# Nanobody designs against a cyanobacterial 7,8-dihydroneopterin aldolase

The target is 7,8-dihydroneopterin aldolase from Cyanophyceae.

Target sequence: MDILHVKGIRGYGYTGYFDAEQSLGQWFEVDLTFWLDLSVAGKSDDLDDTLDYGQAATITQEIIKTSKFKMVERLADAIATAMLDLDPVDKVKVCLTKCQPPIPEFEGEIQLEIVRSRS

Starting nanobody, numbered sequentially along the chain: EVQLVESGGGLVQPGGSLRLSCTTSTSISSFSFVGWYRQAPGKQRELVASIDFRGRIVYADSMKGRFTISRDNARNTVFLEMNNLTTEDTAVYYCNAALALGVSIPAEYWGQGTQVTVSS

Backbone model:
Amino acid sequence: MDILHVKGIRGYGYTGYFDAEQSLGQWFEVDLTFWLDLSVAGKSDDLDDTLDYGQAATITQEIIKTSKFKMVERLADAIATAMLDLDPVDKVKVCLTKCQPPIPEFEGEIQLEIVRSRS
Amino acid sequence: EVQLVESGGGLVQPGGSLRLSCTTSTSISSFSFVGWYRQAPGKQRELVASIDFRGRIVYADSMKGRFTISRDNARNTVFLEMNNLTTEDTAVYYCNAALALGVSIPAEYWGQGTQVTVSS
């Protein structure tokens, strides 16, 4: 199984538990990791034989921008579900970062990492 | 236990003004958000205004330009200045403080509410 990364997908989103959090919004960053077979595209030199990673990034960015969930777990799951709908994705890891969490005196990030597979 | 105590509600004529106060038992700078909600009879509770620990302010669109939120960190007090009041502003106003402890562990605290009645 080969691995393809799509890193640094940033979007200003409105997912958050509190009403004011949802109104103000915040930056999210997503890294995607795909497990797939890249050998066919490596031999054929054909765009149709690989993942459309531009589409993966665009769909992810749109989900960040338009979703208004309470929980970041739900946002990450929505992204993973959308990625598993793409051919030829069988397994994806979603790494979702809350870049400036609303935690007083905390200057770090909050990061959630989930792995999902086609059932 | 975190306690929030509202004051300043009452009866006012249309076009009038009121200032609500909320005093917290804990430093207001330790909360992610502190602010005001209101609930009119038969309506859902709605956000009026909130201020985050960084000083960013949110107003509901219908209150923009008429209401001003502010805080006094030394006195652990948040204020709502309400101007040009109409009968549609009649509601119970609640102080709210929210603390985000991460992505999945929220805490919210509510005052008991203060009635604002706008009538001629």
């Amino acid at each position: 199984m080969d691995i393809l990364h799509v890193k640094g997908i940033r979007g200003y989103g409105y997912t958050g538990y509190f009403d004011a959090e949802q109104s103000l919004g915040q930056w999210f960053e997503v890294d995607l990791t795909f497990w797939l077979d890249l050998s066919v595209a490596g031999k054929s030199d054909d765009l149709d034989d690989t993942l459309d990673y531009g589409q993966a990034a665009t769909i992810t960015q749109e989900i960040i921008k338009t979703s208004k969930f309470k929980m970041v777990e739900r946002l990450a799951d929505a992204i993973a579900t959308a990625m598993l709908d793409l051919d030829p994705v069988d397994k994806v890891k979603v790494c979702l970062t809350k870049c400036q969490p609303p935690i007083p005196e905390f200057e770090g990030e909050i990061q959630l990492e989930i792995v999902r597979s086609r059932s | 236990e975190v306690q929030l105590v509202e004051s300043g509600g009452g009866l006012v004529q249309p076009g009038g003004s009121l200032r609500l106060s909320c005093t917290t038992s804990t430093s207001i700078s330790s909360f992610s958000f502190v602010g005001w909600y209101r609930q009119a009879p038969g309506k859902q509770r709605e956000l009026v205004a909130s201020i985050d620990f960084r000083g960013r302010i949110v107003y509901a669109d219908s209150m923009k330009g008429r209401f001003t939120i502010s805080r006094d960190n030394a006195r652990n007090t948040v204020f709502l200045e309400m101007n040009n009041l109409t009968t549609e502003d009649t509601a119970v106003y609640y102080c709210n403080a929210a603390l985000a402890l991460g992505v999945s562990i929220p805490a919210e605290y509510w005052g008991q509410g203060t009635q604002v009645t706008v009538s001629s």

All structures and effects on binding described here come from computation rather than experiment.

## 1. S30->G/F33->W

The design carrying S30->G/F33->W in CDR1 ranks lower than the starting nanobody, which remains the current lead. Binder F33 lies against target F18, A20, E21 and P102. Tryptophan keeps F18, A20 and E21 but trades P102 for L24, while binder D52 loses its own contact with L24. The larger ring may fit this space less well, although the accompanying glycine could also contribute. Position 30 only grazes target P104 in either form.

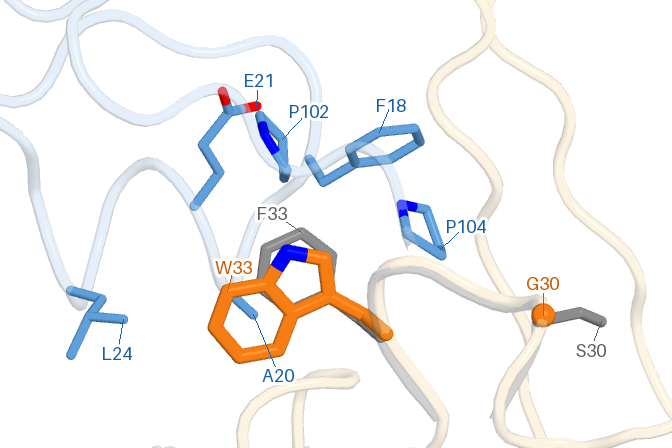
F33->W and S30->G near target F18, A20, E21, L24, P102 and P104, with old side chains in gray, new ones in orange and target residues in blue. Only one of the repeated predictions is pictured each time, with dashes for its possible hydrogen bonds; the description keeps to bonds found in a majority of the models.

## 2. S30->V/F31->Y

S30->V/F31->Y is predicted to be tolerated, ranking about level with the current lead without replacing it. Both CDR1 positions merely brush target P104, before and after, which probably explains their indifference. Binder V58 picks up a contact with target A20, to no evident benefit.

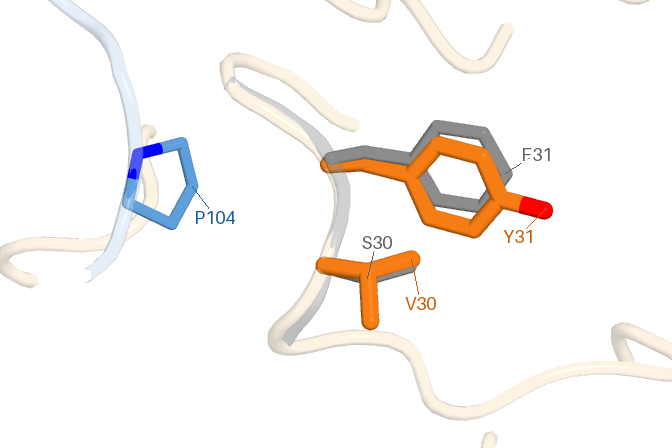
S30->V and F31->Y beside target P104.

## 3. S32->L/V103->R

With S32->L/V103->R, predicted affinity is far lower, and no reliable complex is obtained. In the current lead, binder S32 in CDR1 rests on target P102 and hydrogen-bonds to its backbone, while binder V103 in CDR3 meets target V72 and I110. Leucine adds bulk and lacks the hydroxyl, and arginine brings a charge to a hydrophobic contact. Either could be responsible.

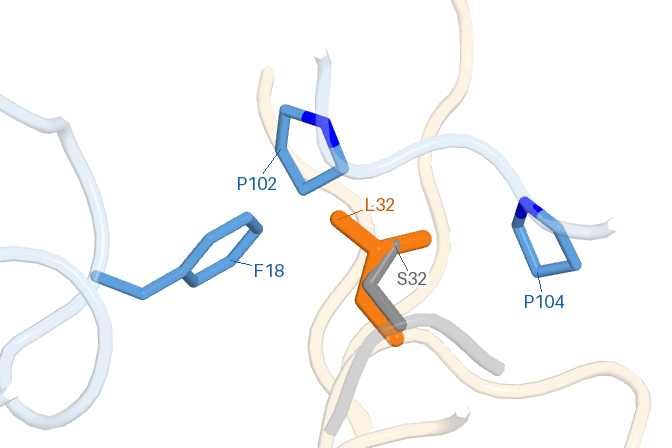
S32->L with target F18, P102 and P104.

## 4. A98->D/V103->A

The CDR3 edits A98->D/V103->A are predicted to be advantageous, and this design becomes the current lead. Binder D98 lies against target F18, as the alanine did, whereas A103 gives up the contacts with target V72 and I110. Elsewhere, binder F33 reaches target L24, and framework Y37 loses its hydrogen bond to target D19. These contacts do not readily explain the gain, and neither edit can be credited alone.

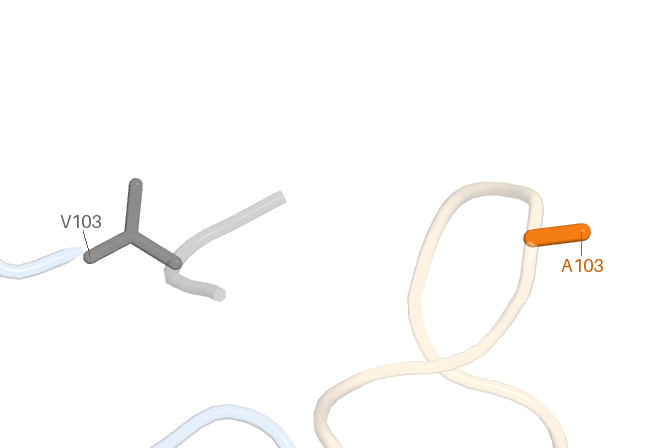
V103->A, with the previous binder overlaid on the new pose and no target residue near enough to draw.

## 5. D98->F/P106->V

D98->F/P106->V ranks far lower than the current lead and yields no dependable binding pose. Both CDR3 positions contact the same target loop in the lead, D98 at F18 and P106 at Y17 and F18. A phenyl ring may crowd that site, and removing proline may loosen the conformation of CDR3.

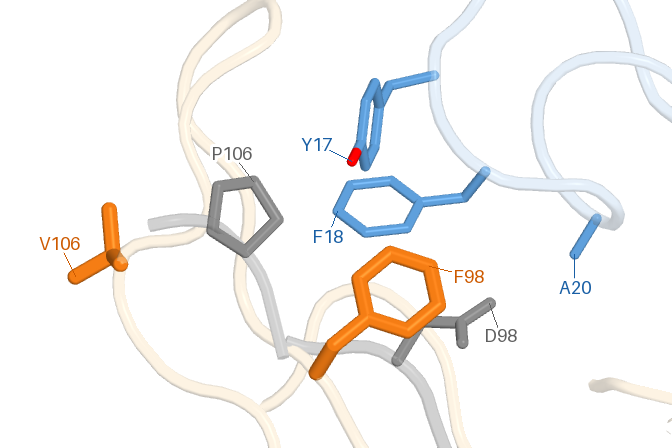
D98->F and P106->V near target Y17, F18 and A20.

## 6. D52->Q/D98->H

The design with D52->Q/D98->H is predicted to bind much worse, and its placement on the target is uncertain. Binder D52 in CDR2 has only marginal contact with target L24 in the current lead, while D98 sits against target F18. Both edits exchange a short acidic side chain for a larger one, so either bulk or lost charge could matter.

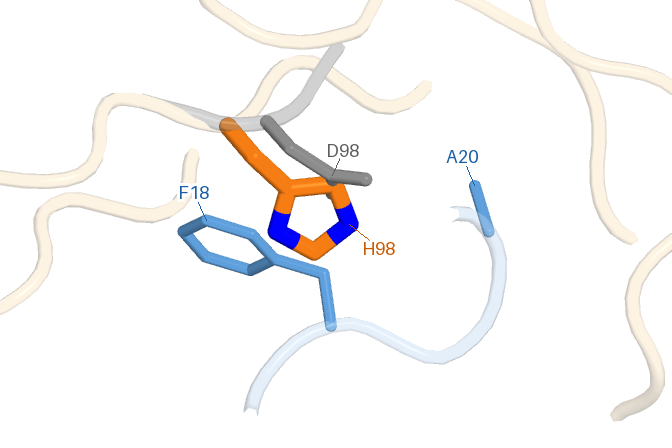
D98->H near target F18 and A20.

## 7. S30->F/S32->W/F53->M

S30->F/S32->W/F53->M is predicted to be severely damaging, leaving no credible pose. The edits all face one target loop: in the current lead, binder S30 skims P104, S32 bonds to the backbone of P102, and F53 in CDR2 covers P102, I103 and P104. Tryptophan is probably hard to accommodate where a serine approaches the backbone so closely, though the other edits may share the blame.

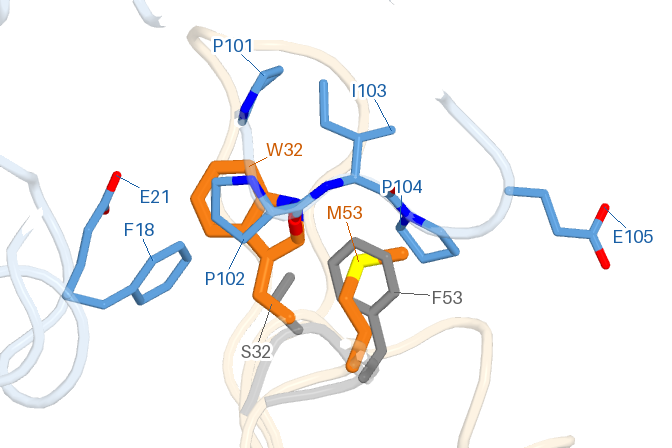
F53->M and S32->W with target F18, E21 and the P101 to E105 segment.

## 8. F33->L/F53->S

Predicted affinity falls steeply with F33->L/F53->S. Binder L33 retains target F18, A20 and E21 but does not reach L24. Binder S53 keeps only target P104, releasing P102 and I103, and binder L101 also loses target I103.

New contacts appear elsewhere: binder Y37 and R56 hydrogen-bond to the backbones of target A20 and G25, respectively, and binder L47 meets A20. They apparently cannot make up for reduced hydrophobic coverage of the target's proline-rich loop and the helix around A20.

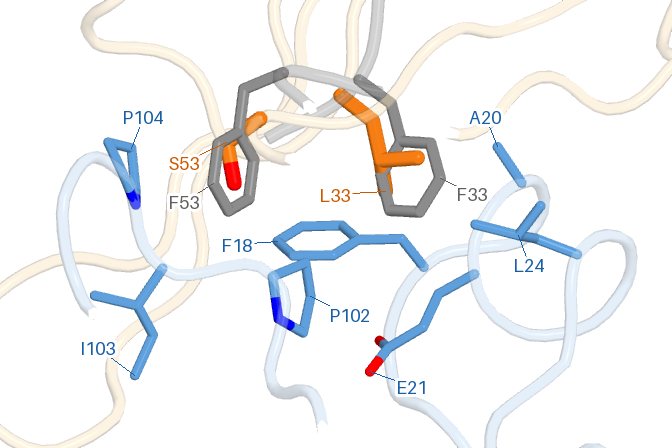
F33->L and F53->S with target F18, A20, E21, L24, P102, I103 and P104.

## 9. I28->L/R54->S/L99->I

I28->L/R54->S/L99->I ranks below the current lead. Binder R54 in CDR2 lies along target Q100 and hydrogen-bonds to the backbone of P101, whereas the short serine makes no persistent contact. Binder position 28 stays clear of the target, and position 99 only grazes target F18 with either side chain. Loss of the arginine's reach is the likeliest cause, although it is not tested alone.

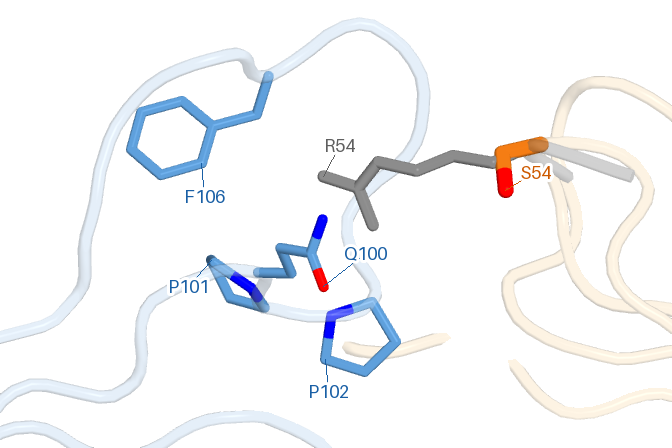
R54->S near target Q100, P101, P102 and F106.

## 10. D98->N/L99->I/P106->I

The CDR3 combination D98->N/L99->I/P106->I is predicted to bind worse than the current lead. The edited residues keep their partners: N98 meets target F18, I99 brushes it, and I106 contacts target Y17 and F18. Binder Y37 regains its hydrogen bond to target D19, and binder L47 and V58 meet target A20, while binder L101 loses target I103. The contacts give no clear reason for the decline. Asparagine is close to aspartate in shape, so charge may matter at position 98, but the other edits cloud that reading.

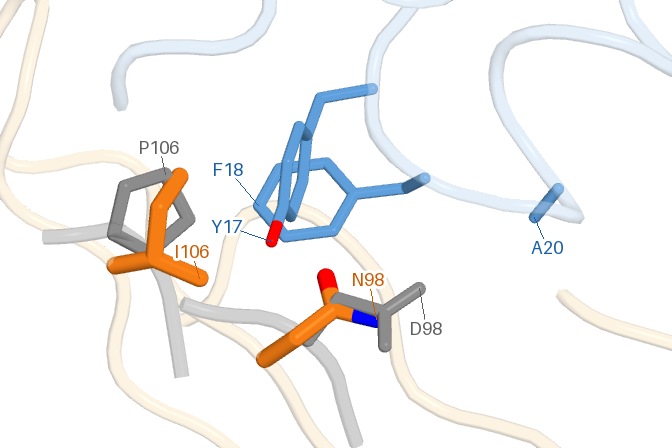
P106->I and D98->N near target Y17, F18 and A20.

## 11. D98->L/A107->G

D98->L/A107->G ranks much lower. Binder L98 still lies against target F18, G107 loses the alanine's faint contact with that ring, and the bond from binder Y37 to target D19 returns. Such small differences do not account for so large a drop. A hydrophobic residue at position 98 is no guarantee of improvement despite its aromatic neighbor, and glycine may also make CDR3 more flexible.

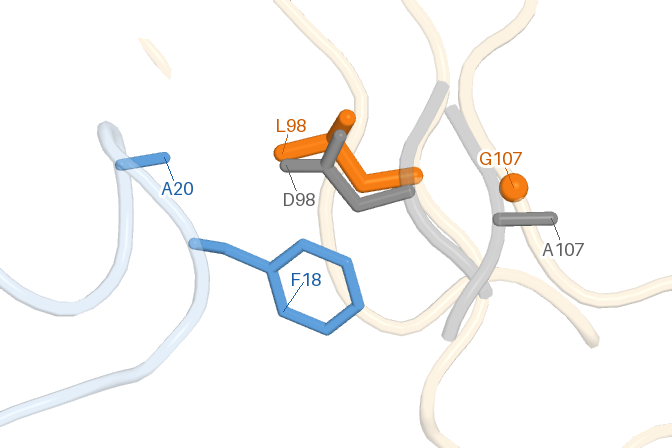
D98->L and A107->G near target F18 and A20.

## 12. R54->S/E108->Y

For R54->S/E108->Y, predicted affinity is lower than that of the current lead. Binder Y108 in CDR3 keeps the glutamate's contact with target F18 and adds Y17. However, S54 again forfeits target Q100 and the backbone bond to P101, and binder L101 loses target I103. The decline shared with design 9 suggests that the arginine is useful and that the added aromatic contact does not compensate for it.

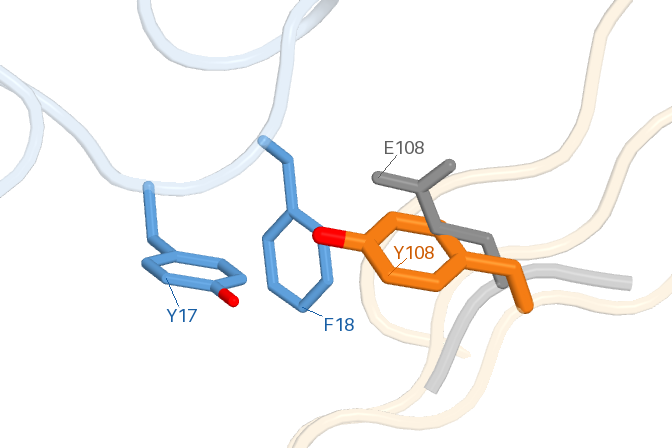
E108->Y beside target Y17 and F18.

## 13. F33->L/D52->G/D98->N

F33->L/D52->G/D98->N is predicted to be highly damaging, and the complex cannot be modelled with confidence. In the current lead, binder F33 spans target F18, A20, E21 and L24, D52 skims L24, and D98 adjoins F18. Both F33->L and D98->N have already appeared in lower-ranking designs, which is consistent with a preference for the ring and the acid. Glycine at position 52 may add to the cost.

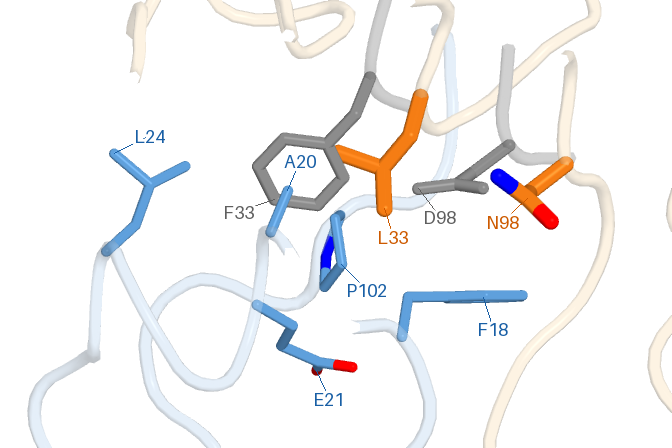
F33->L and D98->N with target F18, A20, E21, L24 and P102.

## 14. F31->I/A100->V

F31->I/A100->V leaves predicted affinity essentially unchanged, and the current lead is retained. Binder position 31 remains at the fringe of target P104, and V100 in CDR3 contacts target F18 as the alanine does. Binder L101 loses target I103 without an apparent penalty. Position 100 seems to have room for a somewhat larger side chain, though valine finds no new partner.

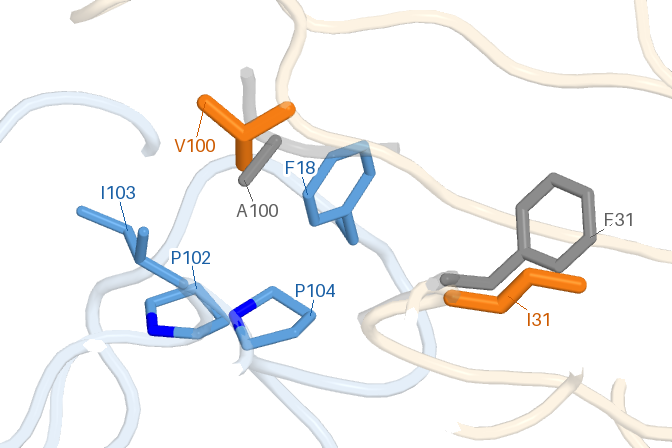
A100->V and F31->I near target F18, P102, I103 and P104.

## 15. F53->L/A100->Q/P106->Y

The design with F53->L/A100->Q/P106->Y ranks higher and becomes the current lead. Binder L53 preserves the contacts with target P102, I103 and P104, suggesting that a sizeable hydrophobic side chain suffices without being aromatic. The longer Q100 of the binder keeps target F18 and extends to I103. Binder Y106 takes over from proline against target Y17 and F18, offering a broad ring to two aromatic partners.

Elsewhere, binder R56 gains hydrogen bonds to target Y12 and the backbone of G25, and binder L99 settles against target P104. Binder F33 loses target L24, and binder L101 loses target I103. Better coverage of the two target loops may underlie the gain, but no single edit is isolated.

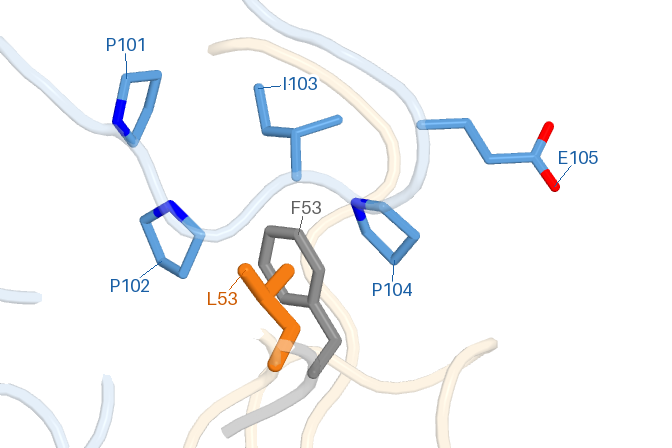
F53->L beside target P101, P102, I103, P104 and E105.

## 16. S32->R/L99->F

S32->R/L99->F is predicted to bind far worse than the current lead, with no trustworthy pose. Arginine replaces the small serine that hydrogen-bonds to the backbone of target P102, and phenylalanine enlarges the binder residue now lying against target P104. Both could crowd this loop. The result resembles those of the leucine and tryptophan variants at position 32.

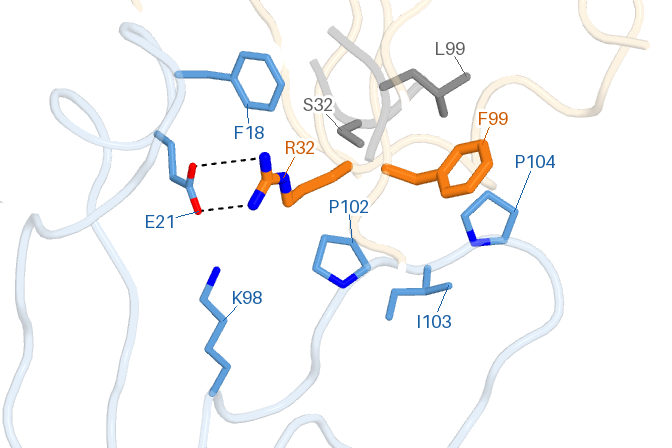
S32->R and L99->F with target F18, E21, K98, P102, I103 and P104.

## 17. A103->V/S104->Y

Predicted affinity is higher with A103->V/S104->Y in CDR3, and both edits pass into the new current lead. Binder A103 touches target I110 in the preceding lead, and the restored valine keeps that contact with a larger nonpolar surface. Binder S104 scarcely reaches target E73, whereas Y104 lies against M71 and E73 and hydrogen-bonds to E73. Tyrosine suits such a mixed patch, with a ring for the methionine and a hydroxyl for the glutamate. It plausibly drives the gain, although the valine may help. The bond from binder R56 to target Y12 is lost.

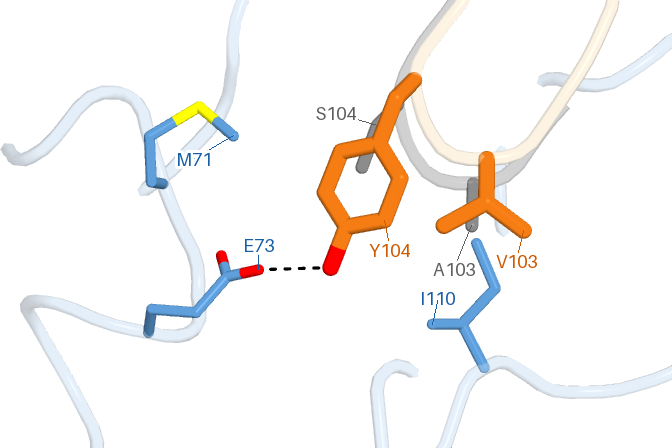
A103->V and S104->Y with target M71, E73 and I110.

## 18. S32->V/V58->Q/V103->Y

S32->V/V58->Q/V103->Y ranks far below the current lead and gives no convincing complex. Even the modestly sized valine lacks the hydroxyl that binder S32 presumably uses to bond to the backbone of target P102. Glutamine makes the CDR2 contact with target S23 and L24 more polar, and tyrosine may be too large beside target I110. Their separate effects cannot be resolved.

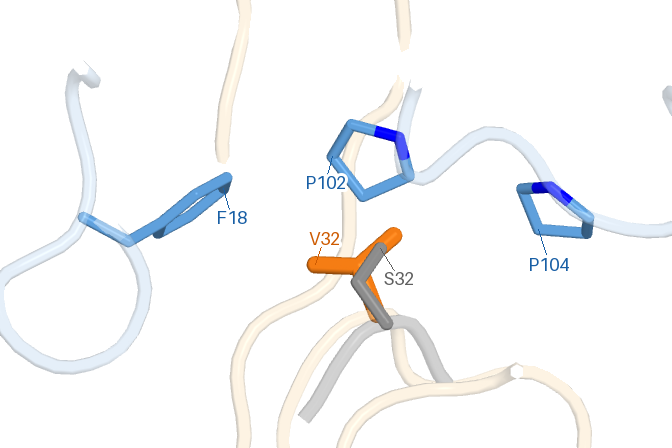
S32->V with target F18, P102 and P104.

## 19. D98->A/Q100->A

The double reversion D98->A/Q100->A is predicted to be strongly damaging. Binder A98 still contacts target F18, and A100 still contacts F18 and I103. Binder R54 loses a hydrogen bond to the backbone of target Q100, while binder R56 regains the bond to target Y12. These shifts hardly explain the size of the drop. The binder's D98 and Q100 may fill the space more fully or support the shape of CDR3, and at least one of them appears important in this background.

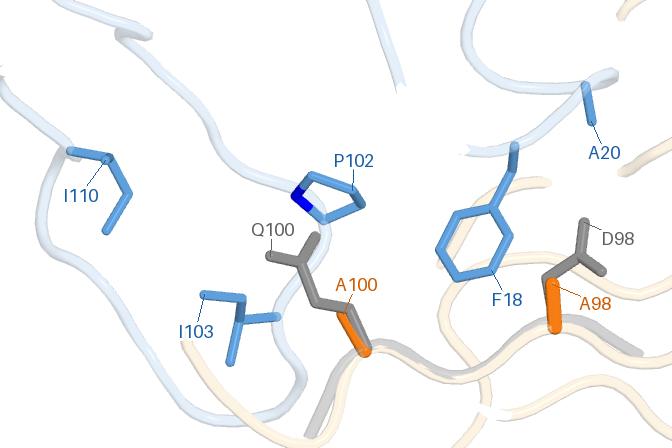
Binder Q100->A and D98->A with target F18, A20, P102, I103 and I110.

## Final design

Design 17 is the best overall. It ranks far higher than the starting nanobody, and its interface is predicted with confidence. It carries F53->L/A98->D/A100->Q/S104->Y/P106->Y, with position 103 back at its original valine.

Final sequence: EVQLVESGGGLVQPGGSLRLSCTTSTSISSFSFVGWYRQAPGKQRELVASIDLRGRIVYADSMKGRFTISRDNARNTVFLEMNNLTTEDTAVYYCNADLQLGVYIYAEYWGQGTQVTVSS

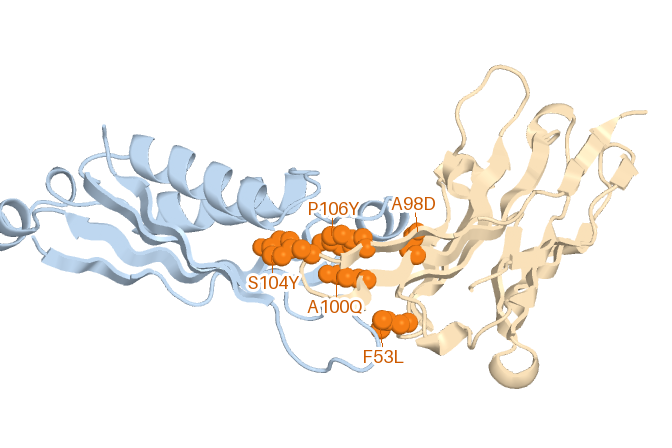
The final complex, with the target in pale blue, the binder in pale orange and side chains that differ from the start as orange spheres.

## What the target wants from a binder

The predictions favor a binder that covers both target F18, with its adjoining helix, and the loop from Q100 to P104. Because edits are always combined, preferences at individual positions are inferences.

At the proline-rich loop, the favored binder residues are a small hydrogen-bonding S32 against P102, a hydrophobic leucine or phenylalanine at position 53, L99 against P104, and a long R54 that reaches the backbone. Around target F18, they are F33, an aspartate at position 98, a glutamine at position 100 that also reaches I103, and Y106 against the Y17 and F18 rings. Binder D52, R56 and V58 line target L24. A small nonpolar residue at binder position 103 suits target I110, and Y104 extends the interface to target M71 and E73.

The edits to avoid are replacements of binder S32 or D98, since every design that makes one ranks lower. The predictions also disfavor designs with leucine or tryptophan at position 33, serine at 53 or 54, or arginine or tyrosine at 103. Peripheral positions 30 and 31 accept some variation but show no predicted gain, and added contacts alone do not ensure a higher rank.